The target was a bacterial M15 family peptidase.

Target sequence: MPTRSLSDAVKELADAYSMASLAYMMTYPNAPQPFVTCVYRTTEEQLELYAQGRTKPGKILTQLKSGSKHNTKPSRAIDIAFRLAGGGLTWDKKHFINFAEIIKSMNPAVKWGGDWKKFKDYPHFEI

Starting minibinder sequence: DELEDYMASALRYAIDRGYSKEELMQQFPKIVAILKKKGKINEDLTAKFLKLAFRILEEAEEE

Here is the predicted structure of the unmutated complex.
């Protein structure tokens, strides 16, 4: 089962996310706030995710059958969404753009999946 | 004010996640720079916010 704990991420990435979350809260206090949805997943879990929209129903969620930065422990990647005040999550692109700007300011080594040219992955941040 | 309350909540959250006072104070100037860039604070308020952050972190350590 994929994990959501920052303790499963490499410390440099976990720290960048945590400091960016503080800055985001202070900068956009009335916006939905970042919420970690995935940190570590096994290669078997990656293969299941890859099958969605191919051999199983649903949307295509990943272009990687294996070798994802989520597949090591500690993980070199995190996925996020944004928590609405009333509960539930949103994946509105605006929030990812604003958060990406902040996390890159905290640590320029962080790469954002929204910057990718072929298959954009807005929730995804890696180091 | 509202920004002060948001800062206190944010710093308390980071302490609960296990960040030390030293780690937070080391990173806080970058956060202040972001706030200034976004027009959330000005030069006159910067020292006040740093002093308040230090006080909040000291109070959290006493618990």
């Amino acid at each position: 089962m994929p994990t959501r704990s920052l303790s499963d991420a490499v410390k440099e990435l976990a720290d960048a996310y945590s400091m960016a979350s503080l800055a985001y809260m202070m900068t956009y206090p009335n916006a939905p706030q970042p919420f970690v949805t995935c940190v570590y997943r096994t290669t078997e879990e990656q293969l299941e995710l890859y099958a969605q929209g191919r051999t199983k129903p649903g949307k295509i969620l990943t272009q990687l059958k294996s070798g994802s930065k989520h597949n090591t422990k500690p993980s070199r990647a995190i996925d996020i969404a944004f928590r609405l005040a009333g509960g539930g999550l949103t994946w509105d692109k605006k929030h990812f753009i604003n958060f990406a700007e902040i996390i890159k300011s905290m640590n320029p080594a962080v790469k954002w999946g929204g910057d990718w040219k072929k298959f954009k992955d807005y929730p995804h941040f890696e180091i | 004010d509202e920004l002060e309350d948001y800062m206190a909540s944010a710093l308390r959250y980071a302490i609960d996640r296990g960040y030390s006072k030293e780690e937070l104070m080391q990173q806080f100037p970058k956060i202040v720079a972001i706030l200034k860039k976004k027009g959330k604070i000005n030069e006159d308020l910067t020292a006040k916010f740093l002093k308040l952050a230090f006080r909040i972190l000291e109070e959290a350590e006493e618990e």

Every structure and effect described here came from computational prediction, and binding was never measured.

## Step 1: K38->A

The first replacement was K38->A, in the binder's second helix, where the lysine lay against target T27 and formed a salt bridge with E101. It was predicted to boost binding, and this became the parent sequence. Alanine only grazed T27, but binder L11 gained contact with target L22 and M26, and binder Y6 hydrogen-bonded to N30. Binder E23 lost its salt bridge to target K11. The shorter side chain may have let the first helix settle closer.

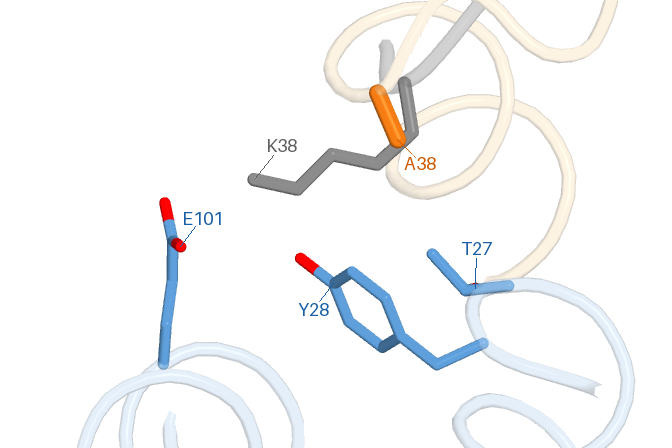
K38->A near target T27, Y28 and E101, with the old side chain in gray, the new one in orange and target residues in blue. Only one of the repeated predictions is pictured each time, with dashes for its possible hydrogen bonds; the text counts only contacts that most of the models share.

## Step 2: Y6->A

In the first helix, Y6 rested on target P29 and hydrogen-bonded to N30. Y6->A was predicted to boost binding and was carried forward. Alanine still reached P29, while binder E2 took up a hydrogen bond to N30, suggesting that this target loop did not need a bulky ring.

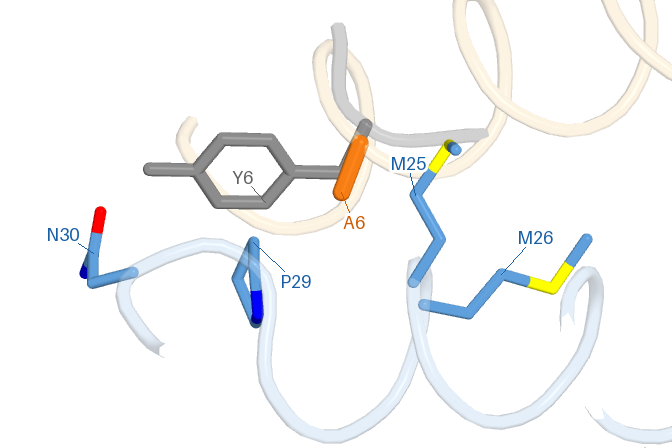
Y6->A beside target M25, M26, P29 and N30.

## Step 3: E2->Q

Next, E2->Q removed the charge from the glutamate that touched target P29 and bonded to N30. Predicted binding stayed about the same, and the parent sequence was retained. Glutamine merely brushed N30, so neither the charge nor the hydrogen bond seemed essential.

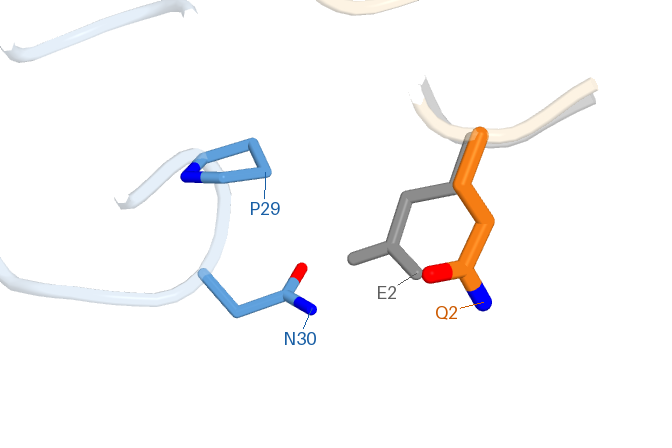
E2->Q with target P29 and N30.

## Step 4: E2->A/A6->Y

E2->A/A6->Y changed both binder residues touching target P29, including N30's hydrogen-bond partner. The pair was predicted to diminish binding sharply and was dropped. A2 had no lasting contact with the target, and Y6 met P29 without regaining its bond to N30. Restoring the ring may have undone step 2, though the two effects could not be separated.

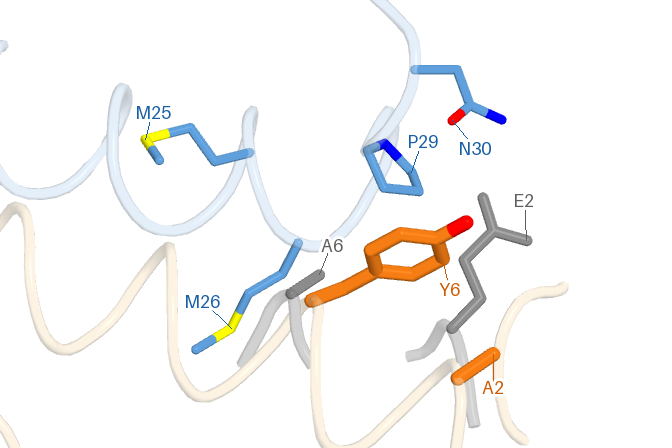
E2->A/A6->Y near target M25, M26, P29 and N30.

## Step 5: I31->V

I31, in the second helix, leaned on target L22. Shortening it with I31->V was predicted to diminish binding, so isoleucine stayed. Valine only skimmed target L22, A23, M26 and M106, and was probably too small to fill this hydrophobic space.

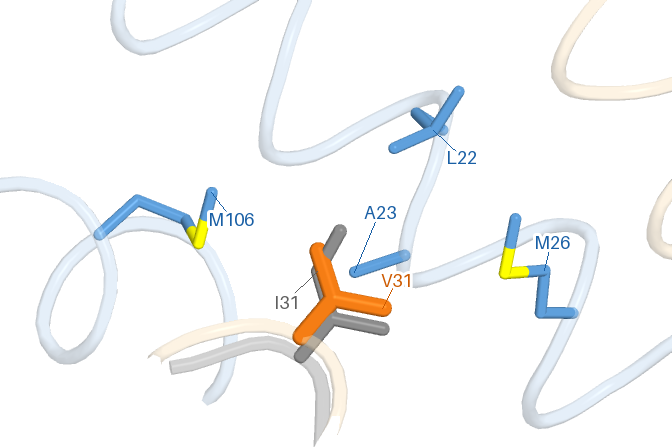
I31->V among target L22, A23, M26 and M106.

## Step 6: I31->M/K37->Q

I31->M/K37->Q altered the same contact with target L22, along with the lysine that formed a salt bridge to target E101. Together they were predicted to diminish binding severely and were discarded. The binder could no longer be placed reliably. A poorer fit by flexible methionine, the loss of the charge pair, or both could have been responsible.

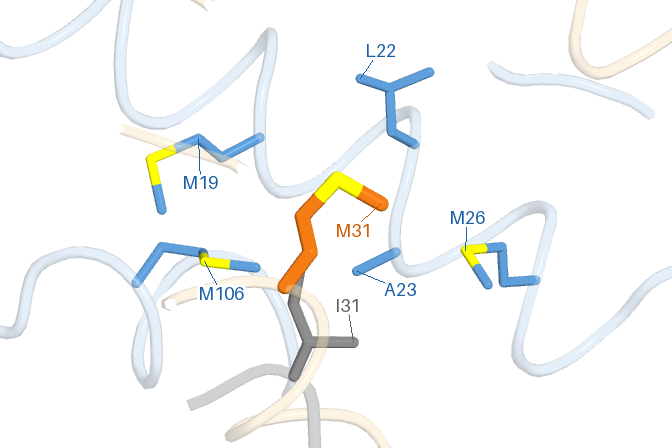
I31->M with target M19, L22, A23, M26 and M106.

## Step 7: A10->E

A10, in the first helix, sat against target L22, M25 and M26. The replacement A10->E was predicted to diminish binding greatly and was not kept. The binder shifted, with E10 hydrogen-bonding to target S18 and touching S21 and L22, while binder contacts from E2 to N30, A6 to P29 and L11 to M26 disappeared. A larger, charged side chain probably could not fit the nonpolar site.

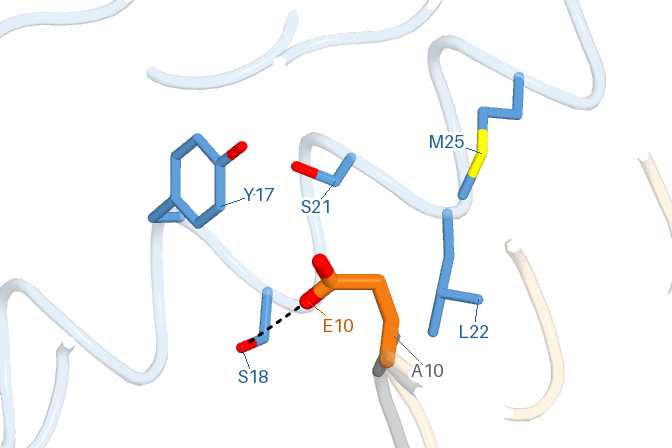
A10->E near target Y17, S18, S21, L22 and M25, with the earlier binder superimposed on the variant's pose.

## Step 8: L11->W

Its neighbor L11 touched target L22 and M26. Enlarging it with L11->W was predicted to diminish binding, and leucine remained. Tryptophan reached the same residues, so the contacts offered no explanation, although the rigid ring may have fitted less comfortably.

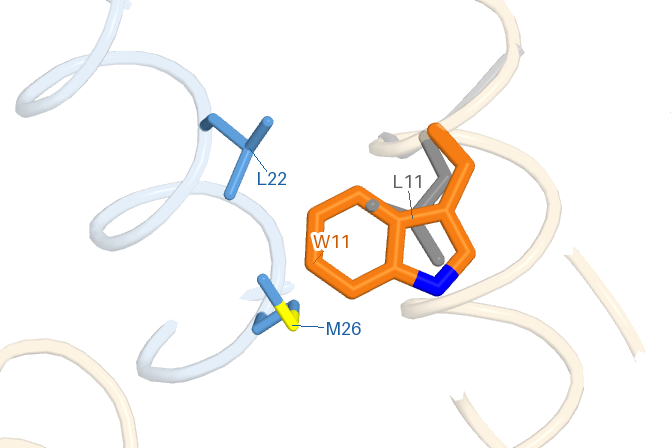
L11->W against target L22 and M26.

## Step 9: M7->A/S9->K

M7->A/S9->K changed a first-helix methionine lying on target M26 and a serine that just reached M25. This combination was predicted to boost binding and became the parent sequence. A7 only brushed M26, K9 remained marginal to M25, and binder L35 and K40 lost side-chain packing with target T27. The contacts did not explain the gain. Less crowding or a steadier helix was possible, but neither replacement was tried alone.

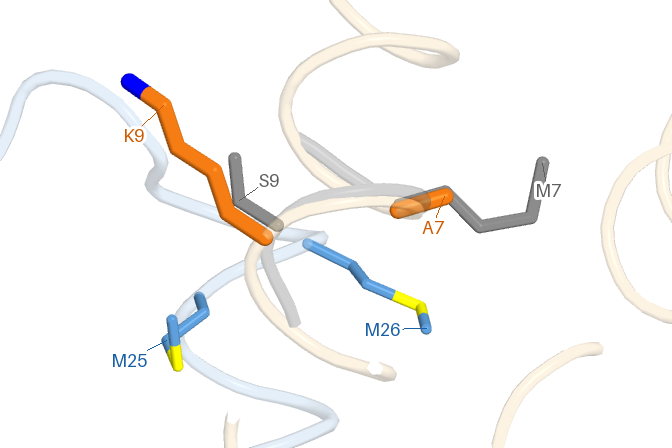
M7->A/S9->K beside target M25 and M26.

## Step 10: E2->K/Q27->R

E2->K/Q27->R put positive charges in two places. E2 had met target P29 and N30, and Q27, in the second helix, had lain against M19 and M106. A steep fall in binding was predicted, and the parent sequence stood. No dependable arrangement of the complex emerged. Charge beside the methionines may have been unwelcome, but this step could not single out either replacement.

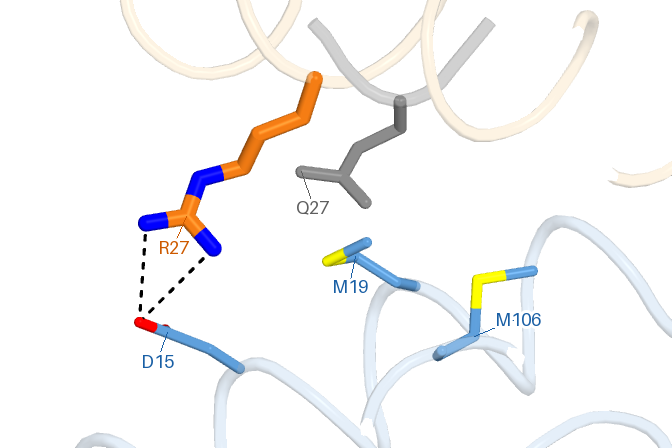
Q27->R near target D15, M19 and M106.

## Step 11: A10->E

A10->E returned, now in the parent sequence carrying A7 and K9, where alanine still touched target L22, M25 and M26. It was again predicted to diminish binding greatly and was set aside. This time the binder's position was uncertain, strengthening the inference that the site had no room for glutamate.

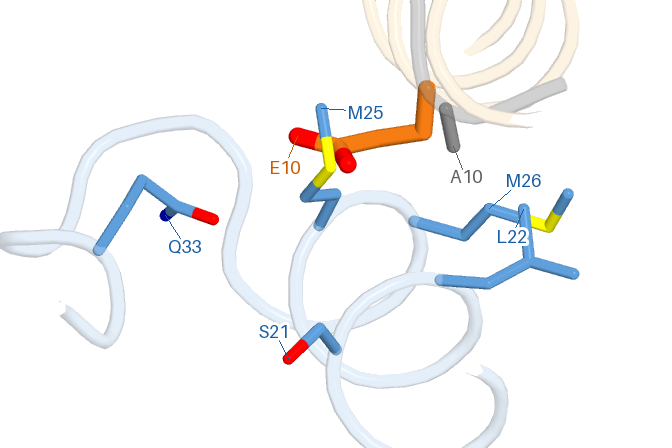
A10->E near target S21, L22, M25, M26 and Q33, with the variant superimposed on the earlier design's pose.

## Step 12: L3->T/F49->I

L3->T/F49->I involved two binder residues near target M26: L3 grazed it, and F49 pressed on it from the third helix. The pair was predicted to diminish binding heavily and was dropped. T3 still grazed M26, but I49 fell out of contact, and binder L11 lost both L22 and M26. Despite new contacts from binder A7, I31 and L35, the hydrophobic cluster had apparently been disturbed.

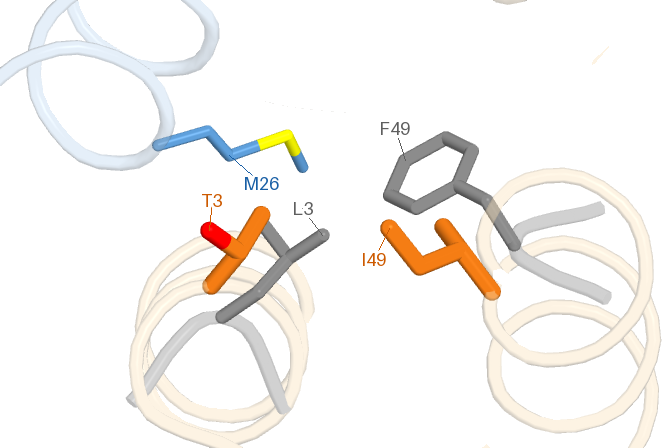
L3->T/F49->I around target M26.

## Step 13: L3->T

L3->T was then tried alone, changing only the leucine that grazed target M26. It was predicted to diminish binding, though less than the pair, and was not adopted. Threonine made no consistent contact, while binder A6 and A7 now met M26. Leucine may have helped shield that methionine, and the milder loss suggested that F49->I had added to the cost in step 12.

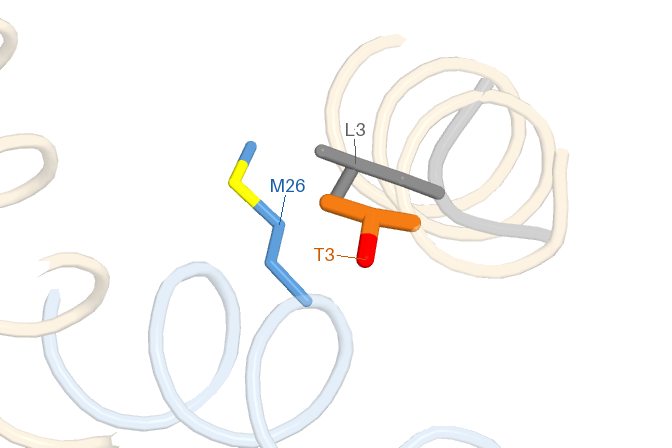
L3->T beside target M26.

## Step 14: Q27->R

Q27->R by itself replaced the glutamine spanning target M19 and M106. The prediction was that it would diminish binding sharply, so glutamine stayed. Arginine kept M19 but lost M106, while binder A14 parted from target L22 and binder Y19 lost its packing with D15. The long, charged side chain probably suited this spot poorly, and could have been enough to account for step 10.

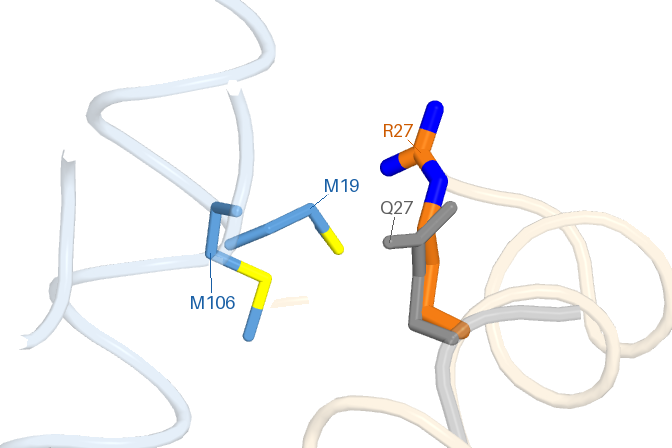
Q27->R with target M19 and M106.

## Step 15: L3->T/Q27->R

L3->T/Q27->R combined the changes at the leucine near target M26 and the glutamine touching M19 and M106. This too was predicted to diminish binding greatly and was discarded. T3 was out of contact. R27 touched M19 and formed a salt bridge with target D15, but binder Y19 again lost its packing there. The new charge pair evidently did not compensate.

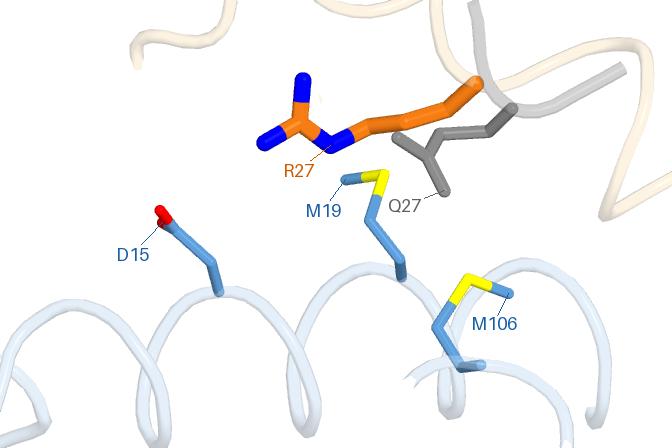
Q27->R near target D15, M19 and M106.

## Step 16: L35->A

In the second helix, L35 rested against target M26. Trimming it with L35->A was predicted to diminish binding severely, leaving the parent sequence unchanged. The complex could not be modelled with confidence. Leucine probably supplied important hydrophobic cover for M26, and may also have supported the binder's own core.

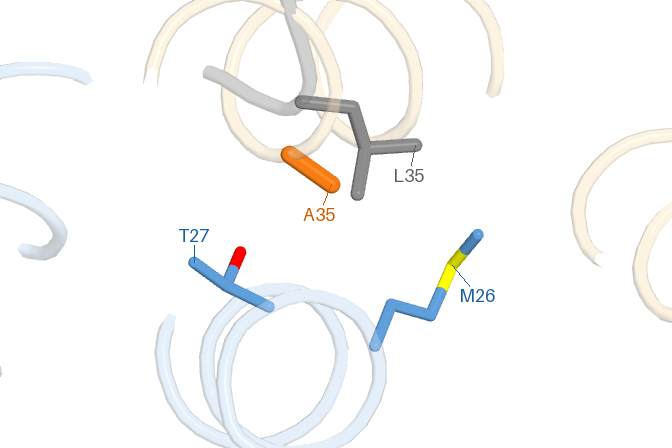
L35->A next to target M26 and T27.

## Step 17: F49->L

F49->L exchanged the third-helix ring touching target M26 for a smaller hydrophobic group. Binding was predicted to diminish, and phenylalanine was retained. Like isoleucine earlier, leucine failed to hold contact with the target, and binder A14 also lost target L22. Reaching M26 from here seemed to require the longer aromatic side chain.

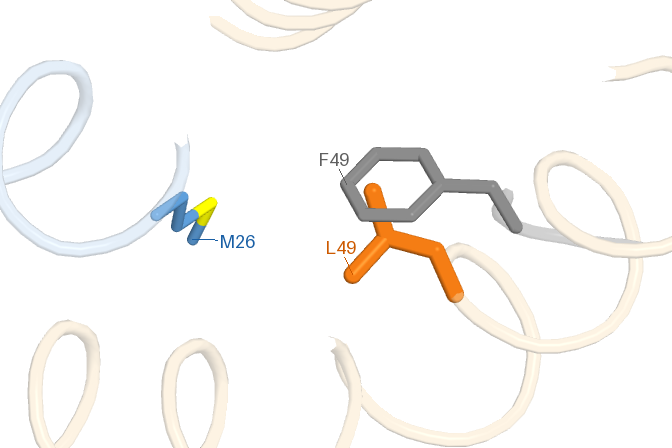
F49->L near target M26.

## Step 18: A14->I

A14, in the first helix, touched target L22. With A14->I, predicted binding was essentially unchanged, and the parent sequence was kept. Isoleucine reached target S18 and M19 as well as L22, but binder A10 lost its contact with L22. The gains and losses may have cancelled.

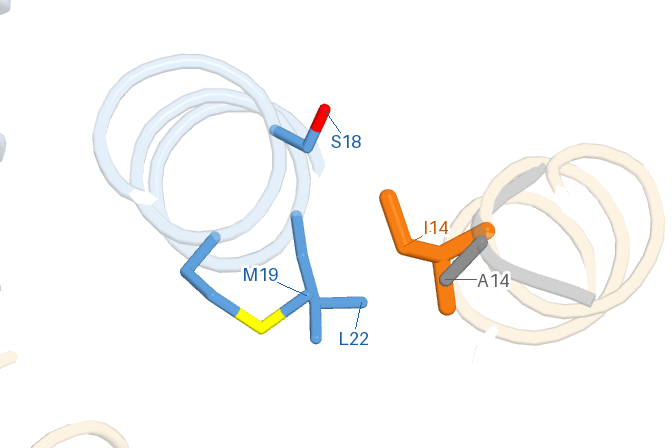
A14->I with target S18, M19 and L22.

## Step 19: L24->F

L24, in the second helix, lay on target M19. L24->F was predicted to diminish binding drastically and was not kept. The binder had no reliable placement, perhaps because the wider ring crowded M19 or the binder's own helices.

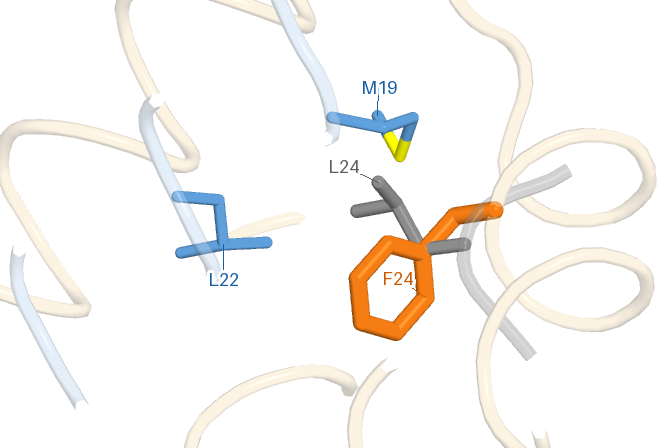
L24->F beside target M19 and L22.

## The resulting design

The best design came from step 9 and carried Y6->A/M7->A/S9->K/K38->A. It was predicted to bind far better than the starting sequence, with a confidently modelled interface.

Final sequence: DELEDAAAKALRYAIDRGYSKEELMQQFPKIVAILKKAGKINEDLTAKFLKLAFRILEEAEEE

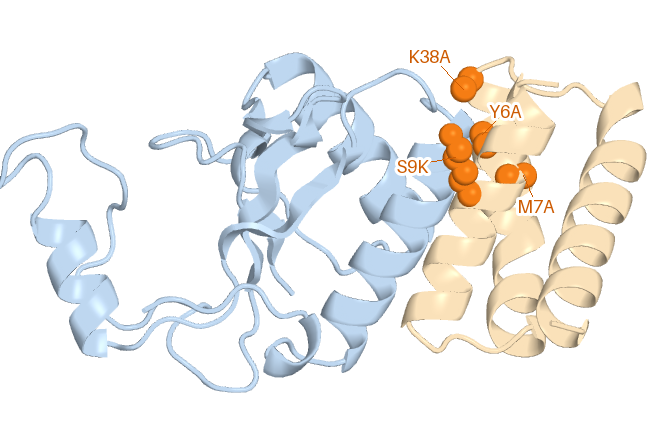
The final complex, with the target in pale blue, the binder in pale orange and side chains that differ from the start as orange spheres.

## What the predictions favored

The predictions favored closely fitted hydrophobic cover for the target helix bearing M19, L22, M25 and M26. On the binder, that meant a small A10 against L22, M25 and M26, L11 across L22 and M26, I31 on L22, and L24 on M19. L35 and aromatic F49 covered M26, with L3 at its margin. Alanine was preferred at positions 6 and 38, and A7 was favored together with K9. Position 14 tolerated isoleucine, and position 2 glutamine.

Around this center, neutral binder Q27 spanned target M19 and M106. Binder Y19 hydrogen-bonded to D15 and S18, Y13 lay on S21 and M25, and I34 met I102, S105 and M106. Binder K30 and K40 bonded to the target backbone at M106 and T27, and K37 paired with E101. Apart from Q27, none of these was varied alone, so their individual importance remained uncertain.

The predictions argued against glutamate at binder position 10, arginine at 27, large rings at 6, 11 or 24, and smaller side chains at 3, 31, 35 or 49. They favored preserving the fit around the target's hydrophobic helix over adding a hydrogen bond or salt bridge at its expense.